# Mutating a nanobody against an NTF2 family protein

The target was a nuclear transport factor 2 (NTF2) family protein from a Xanthomonadales bacterium: MSERAAVDRAIGLYFEGMNGNDAAVVALTDDVVFTGPMQPEPLTGEAAVRQHISEIAPFVARMDRKQTLIDGDQAAVVLEFEGLNGVVIEGVDLFRVRDGRICFNQSFFDTRPLLAGAR

The starting binder was a nanobody of 117 residues: EVQLVESGGGLVQPGGSLRLSCVGSGRFSSIFRAGWYRQAPGQEPEFLARIYFLGETEYADSVKGRFTISRDLAKSTVYLQMDYLKPEDTAVYYCNARLFGSTEEAWGQGTQVTVSS

Here is the predicted structure of the unmutated complex.
């Protein structure tokens, strides 16, 4: 399996885990780091990251890969996330993959839909 | 990492309404969930309502249809609208919240609600 194919497969398992509410399918390294605008601190380690995925996935109606750009062991994925209540968030995730497992993820997305007042 | 302050409690007649506010400081945009509980003297704490990061809500059966949780994250505030209040609703009301990535919840100090004629 080429490095490009291994990177794409690891990302595919992440989207499968989110869409299927199955954090166990996601391939993570022991030292994985996840970070993004909703995390007060980066999440480090497989257990913390898998727990985070398991807490988010139940709220996912769909999470779509709009575009995937792969360069070596890194990728940028343009995505759309829709919650069960119809809220839509668009963003970009950066990934680094090592030995077919995600070792880094950083999410960039517009938080204003979550920050706007609700009645 | 988040501090919560409740307000809006007080004395109200049966059948009346109150709106409680829970103002947060710090990393309020990082809230995974926030909610309201109450405790009357001599009773166990009771879950009332919860709102999750996307806006999904849950309610205890005892308050469905009378209490409404809402939020305004731009103002770092979670609300509890309480309608058709009964003497049985007399309690100290607490808000809480849990951040993404945290295993512990933050709690406010509480606000007294008394329903009496």
């Amino acid at each position: 399996m080429s490095e490009r194919a291994a990177v794409d497969r690891a990302i595919g398992l992440y989207f499968e885990g989110m869409n299927g509410n199955d954090a166990a399918v996601v391939a993570l390294t022991d030292d994985v780091v996840f970070t993004g605008p909703m995390q007060p601190e980066p999440l480090t380690g497989e257990a913390a990251v898998r727990q985070h995925i398991s807490e988010i996935a139940p709220f996912v109606a769909r999470m779509d890969r709009k575009q995937t750009l792969i360069d070596g062991d890194q990728a940028a994925v343009v995505l759309e996330f829709e919650g069960l209540n119809g809220v839509v968030i668009e963003g970009v995730d950066l990934f680094r993959v090592r030995d077919g497992r995600i070792c880094f993820n950083q999410s960039f997305f517009d938080t204003r839909p979550l920050l706007a007042g609700a009645r | 990492e988040v501090q919560l302050v409740e307000s809006g409690g007080g004395l109200v007649q049966p059948g009346g309404s109150l709106r409680l506010s829970c103002v947060g400081s710090g990393r309020f945009s990082s809230i995974f969930r926030a909610g309201w509980y109450r405790q009357a003297p001599g009773q166990e704490p009771e879950f009332l309502a919860r709102i999750y990061f996307l806006g999904e809500t849950e309610y205890a059966d005892s308050v469905k249809g009378r209490f409404t949780i809402s939020r305004d994250l731009a103002k770092s505030t979670v609300y509890l609208q309480m309608d058709y209040l009964k003497p049985e609703d007399t309690a100290v009301y607490y808000c809480n919240a849990r951040l993404f990535g945290s295993t512990e919840e933050a709690w406010g100090q509480g606000t007294q609600v008394t329903v009496s004629s």

All structures and effects on binding described here came from computational prediction, not from experiments. Residues are numbered sequentially along each chain, without an antibody numbering scheme.

The target's site combined a helix bearing Glu55, Ile56 and Phe59 with nearby loops and strands. The binder approached it with the aromatic rings of Phe32 in CDR1, Tyr52 and Phe53 in CDR2, and Phe100 in CDR3, while its Arg98 formed a salt bridge with target Glu55.

## CDR1, CDR2 and the target's helix

The first mutant carried leucine in place of Phe32 and tyrosine in place of Arg98, and the predicted verdict was strongly detrimental. Binder Phe32 had rested against target Glu55 and Phe59, with Arg98 pairing with that same glutamate. The mutant could not be placed reliably on the target, and either loss might have been responsible. The starting design remained the running best.

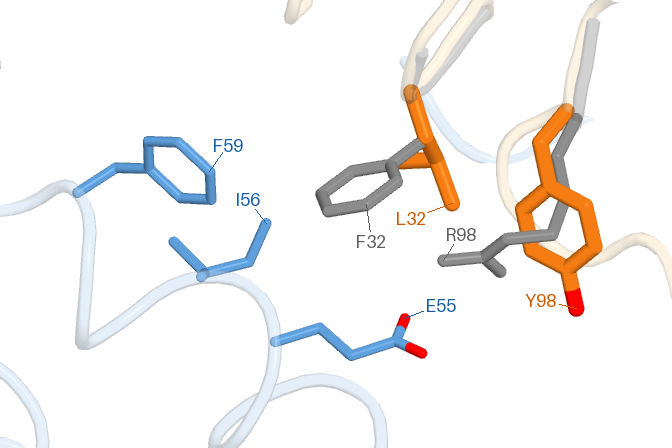
Leucine in place of Phe32 and tyrosine in place of Arg98, overlaid on the earlier pose, with old side chains gray, new ones orange, and target Glu55, Ile56 and Phe59 blue. Each close-up shows one of several predicted models, with close polar atoms joined by dashes; the text goes by what most predictions agree on, which may be fewer bonds.

The binder next received methionine in place of Phe32 and leucine in place of Phe53, and predicted binding declined steeply. Both rings had touched target Phe59, and Phe53 had also met target Ile56. No dependable complex emerged, suggesting that hydrophobic character alone could not replace the pair.

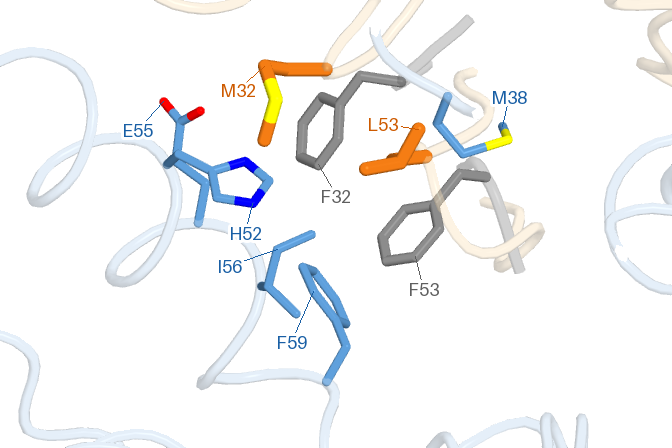
Methionine in place of Phe32 and leucine in place of Phe53, near target Glu55, Ile56 and Phe59.

Tyrosine in place of Phe32, with valine in place of Leu54, rendered the binder more potent in the prediction. Tyr32 kept the ring's packing and added a hydrogen bond to the backbone of target Glu55. Val54 retained leucine's contact with target Phe81 and its backbone hydrogen bond to Asn85, and also reached Phe59 and Val87. Elsewhere, binder Arg27 lost its bond to the backbone of target Pro40, and binder Glu56 its contact with target Asn85. Both mutations entered the running best, their separate contributions unresolved.

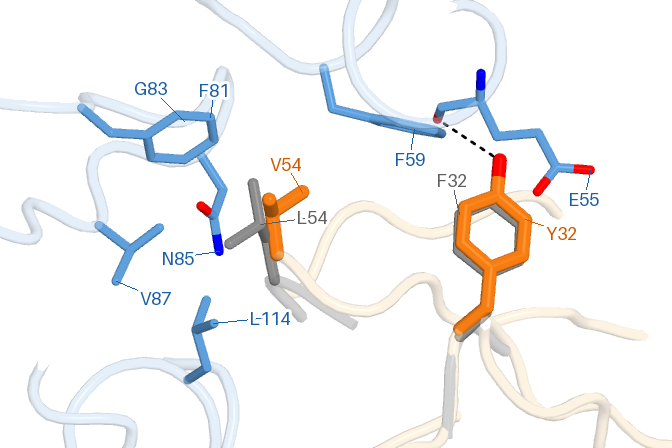
Tyrosine in place of Phe32 and valine in place of Leu54, with target Glu55, Phe59, Phe81, Asn85 and Val87.

For arginine in place of Ser30 and alanine in place of Tyr32, the computed verdict was severely detrimental. Ser30 had hydrogen-bonded to the backbone of target Met38 and lain against Pro40. The mutant had no trustworthy placement, perhaps through crowding at that loop, removal of the ring beside the helix, or both.

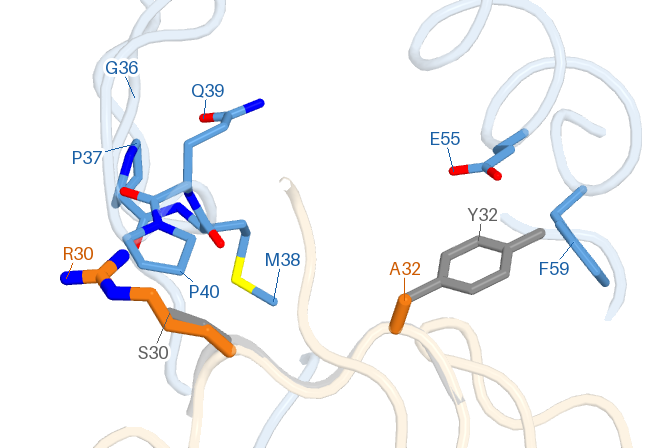
Arginine in place of Ser30 and alanine in place of Tyr32, overlaid on the earlier pose beside target Met38, Pro40, Glu55 and Phe59.

A single mutation followed, histidine in place of Tyr32, and expected binding fell sharply. Histidine preserved the hydrogen bond and packing with target Glu55 but lost Phe59. This suggested that a larger, less polar ring against Phe59 mattered more than the hydrogen bond.

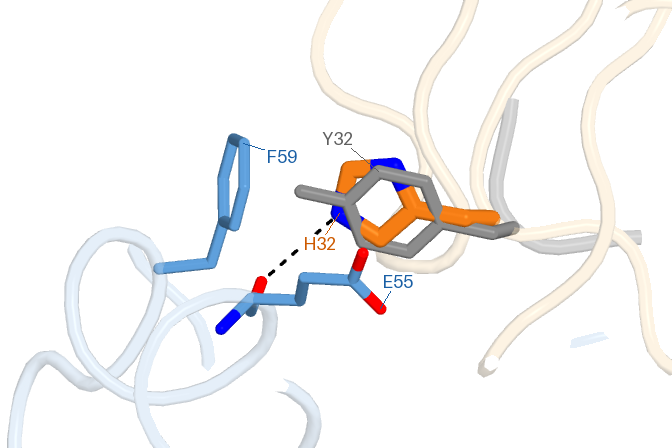
Histidine in place of Tyr32, with target Glu55 and Phe59.

Leucine in place of Ser29 and isoleucine in place of Glu56 raised the binder's predicted potency. Serine had only grazed target Met38 and Leu115, whereas leucine settled against Met38 and Thr111. Isoleucine kept glutamate's contact with target Phe59 and added Leu84 and Asn85. Both plausibly covered nonpolar surface better, although binder Arg71 lost a hydrogen bond to the backbone of target Leu114. The pair was carried forward.

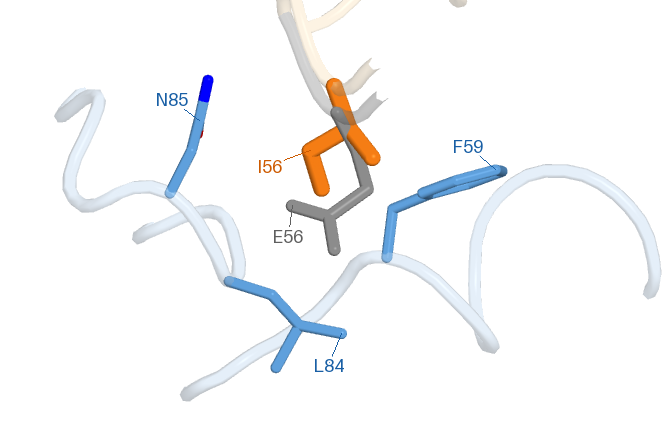
Isoleucine in place of Glu56, with target Phe59, Leu84 and Asn85.

Glutamate in place of Tyr32, with serine in place of Phe53, was predicted to be highly detrimental. The rings had together covered target Met38, Glu55, Ile56 and Phe59, and without them the binding arrangement was uncertain. Repulsion between the new glutamate and target Glu55 may have compounded the lost packing.

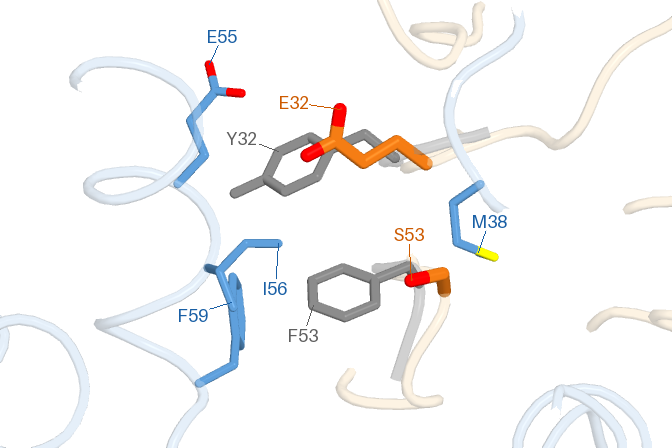
Glutamate in place of Tyr32 and serine in place of Phe53, overlaid on the earlier pose near target Met38, Glu55, Ile56 and Phe59.

## CDR3 and the surrounding aromatic residues

The binder was given phenylalanine in place of Tyr52 and glutamine in place of Gly101, and modelled binding declined. Position 52 still met target Phe59. Where glycine had brushed target Leu43, glutamine packed against it and made hydrogen bonds with Ala48 and Glu55. Binder Arg71 regained its bond, but Tyr32 lost its own, Ser30 left target Pro40, and Phe100 traded target His52 for Glu55. The gains apparently did not offset these disturbances.

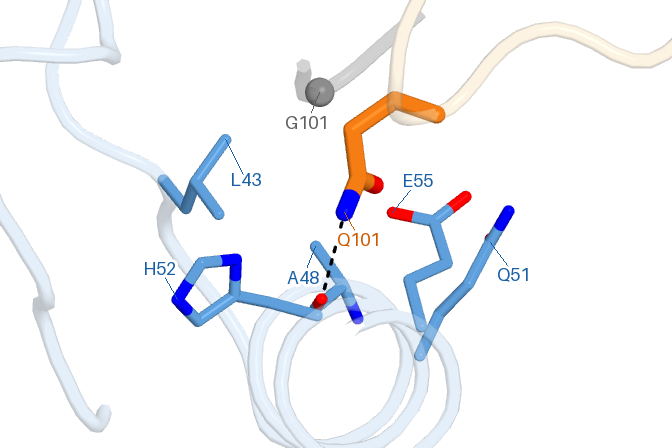
Glutamine in place of Gly101, with target Leu43, Ala48, His52 and Glu55.

Valine in place of Tyr32 and leucine in place of Phe100 left the binder far less potent in the prediction. Phe100 had nestled among target Met38, His52 and Ile56, and Tyr32 against Glu55 and Phe59. The smaller aliphatic pair yielded no convincing complex, and the damage could not be divided between them.

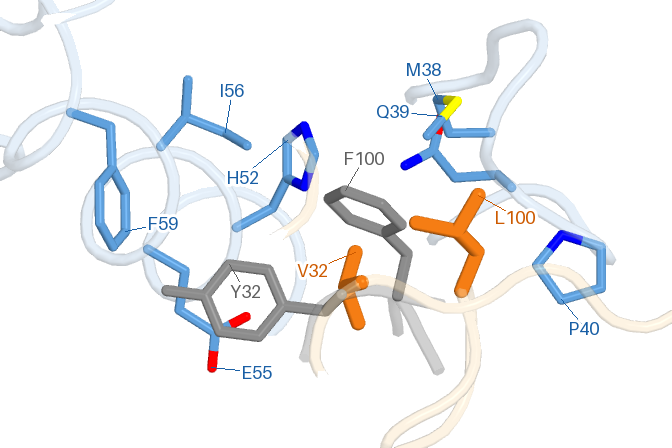
Valine in place of Tyr32 and leucine in place of Phe100, overlaid on the earlier pose with target Met38, His52, Glu55, Ile56 and Phe59.

For histidine in place of Gly101, the computed verdict was detrimental. Like glutamine, histidine made fuller contact with target Leu43 while binder Phe100 lost target His52. A bulky residue here seemed to disturb its aromatic neighbor.

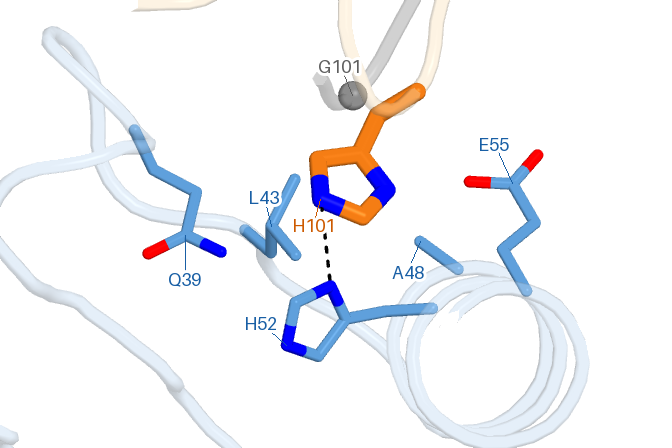
Histidine in place of Gly101, with target Leu43, Ala48, His52 and Glu55.

Leucine in place of Phe53 was then tried alone, and predicted binding dropped steeply. The ring had spanned target Met38, Ile56 and Phe59, whereas the mutant found no reliable seat. That patch probably needed the reach and flat face of phenylalanine.

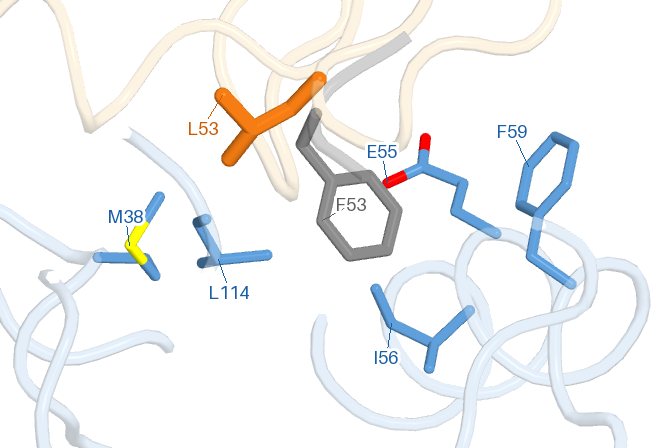
Leucine in place of Phe53, with target Met38, Ile56 and Phe59.

Lysine in place of Tyr32 greatly reduced the binder's expected potency. It formed a salt bridge with target Glu55 but gave up the backbone hydrogen bond and the contact with Phe59. As with histidine, a favorable polar interaction apparently could not make up for lost aromatic packing.

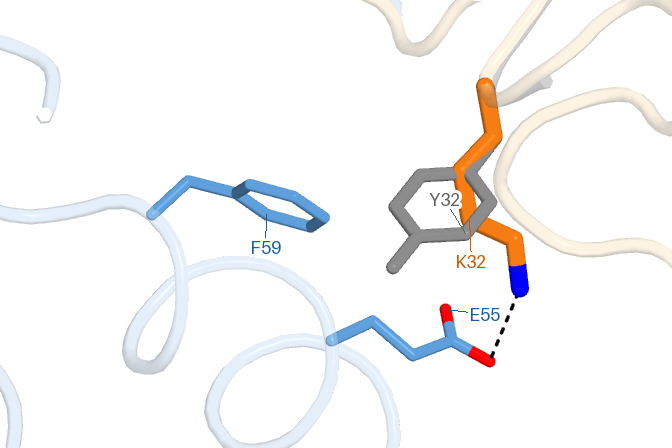
Lysine in place of Tyr32, with target Glu55 and Phe59.

Alanine in place of Gly101 was predicted to be beneficial and joined the running best. Its methyl group lay against target Leu43, which glycine had scarcely reached, and its backbone bonded to Glu55. Binder Phe100 gained target Glu55 without surrendering His52, and the backbone of binder Ser102 bonded to target Gln51, although Tyr32 lost its hydrogen bond. Alanine seemed just large enough to fill the gap without crowding.

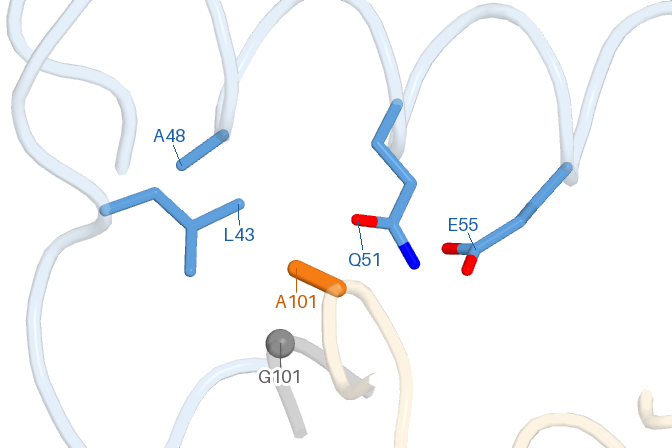
Alanine in place of Gly101, with target Leu43, Ala48, Gln51 and Glu55.

## Around target Phe59 and Glu55

The next mutation put phenylalanine in place of the binder's Ile56, and computed binding declined. The ring kept target Phe59 but lost Leu84 and Asn85, so branched isoleucine probably fitted better between helix and loop.

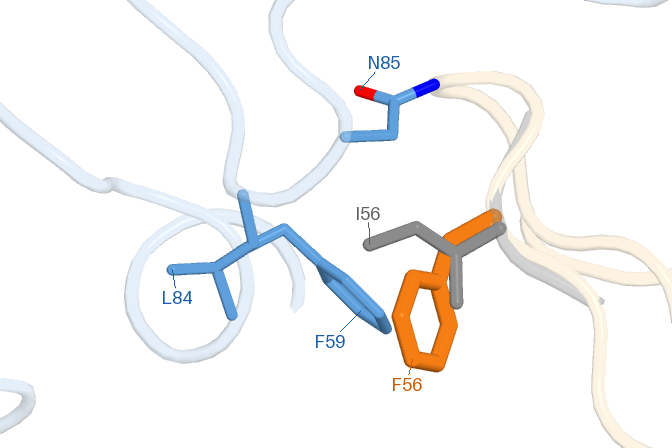
Phenylalanine in place of binder Ile56, with target Phe59, Leu84 and Asn85.

Phenylalanine in place of Tyr32 left predicted potency about the same. Both rings lay against target Glu55 and Phe59, and tyrosine's hydrogen bond was already absent, so the hydroxyl appeared dispensable in this setting. The running best kept tyrosine.

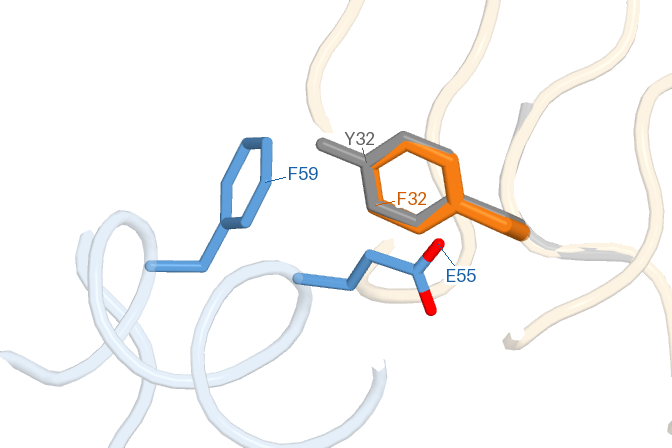
Phenylalanine in place of Tyr32, with target Glu55 and Phe59.

With phenylalanine in place of binder Ile56 and lysine in place of Arg98, the predicted verdict was strongly detrimental. Phenylalanine again lost target Leu84 and Asn85, while lysine maintained the salt bridge to Glu55. The decline exceeded that from phenylalanine alone, implicating lysine, though the contacts did not explain why.

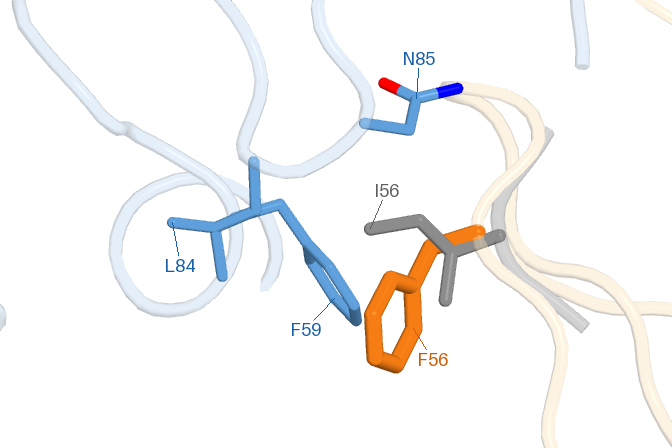
Phenylalanine in place of binder Ile56 in the double mutant, with target Phe59, Leu84 and Asn85.

## The whole interface

The overall best design carried leucine in place of Ser29, tyrosine in place of Phe32, valine in place of Leu54, isoleucine in place of Glu56 and alanine in place of Gly101. Its interface was modelled with confidence, and it was predicted to bind far better than the starting design.

Its sequence was: EVQLVESGGGLVQPGGSLRLSCVGSGRFLSIYRAGWYRQAPGQEPEFLARIYFVGITEYADSVKGRFTISRDLAKSTVYLQMDYLKPEDTAVYYCNARLFASTEEAWGQGTQVTVSS

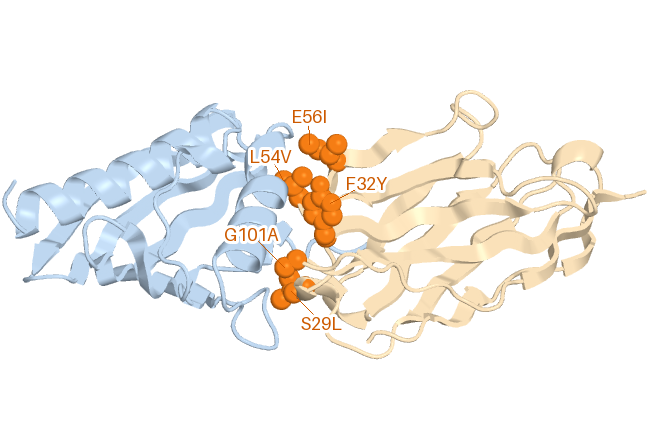
The final complex, with the target pale blue, the binder pale orange and side chains that differ from the start as orange spheres.

Against this target, the predictions favored an aromatic core facing the helix: phenylalanine or tyrosine at binder position 32, covering target Glu55 and Phe59, and phenylalanine at 53, covering target Ile56 and Phe59. They also favored arginine at 98 opposite target Glu55. Binder Ser30 and Phe100 looked worth keeping, although each was changed only alongside position 32.

Around that core, the predictions favored aliphatic side chains sized to their spaces: alanine at binder position 101 against target Leu43, and isoleucine at 56 between target Phe59 and Leu84. Leucine at 29 near target Thr111 and valine at 54 near target Phe81 fitted this pattern, but neither was tested alone. The changes to avoid, by these predictions, were bulky residues at 101, phenylalanine at 56, lysine at 98, and giving up the six-membered rings at 32 or 53, even where a salt bridge came in exchange.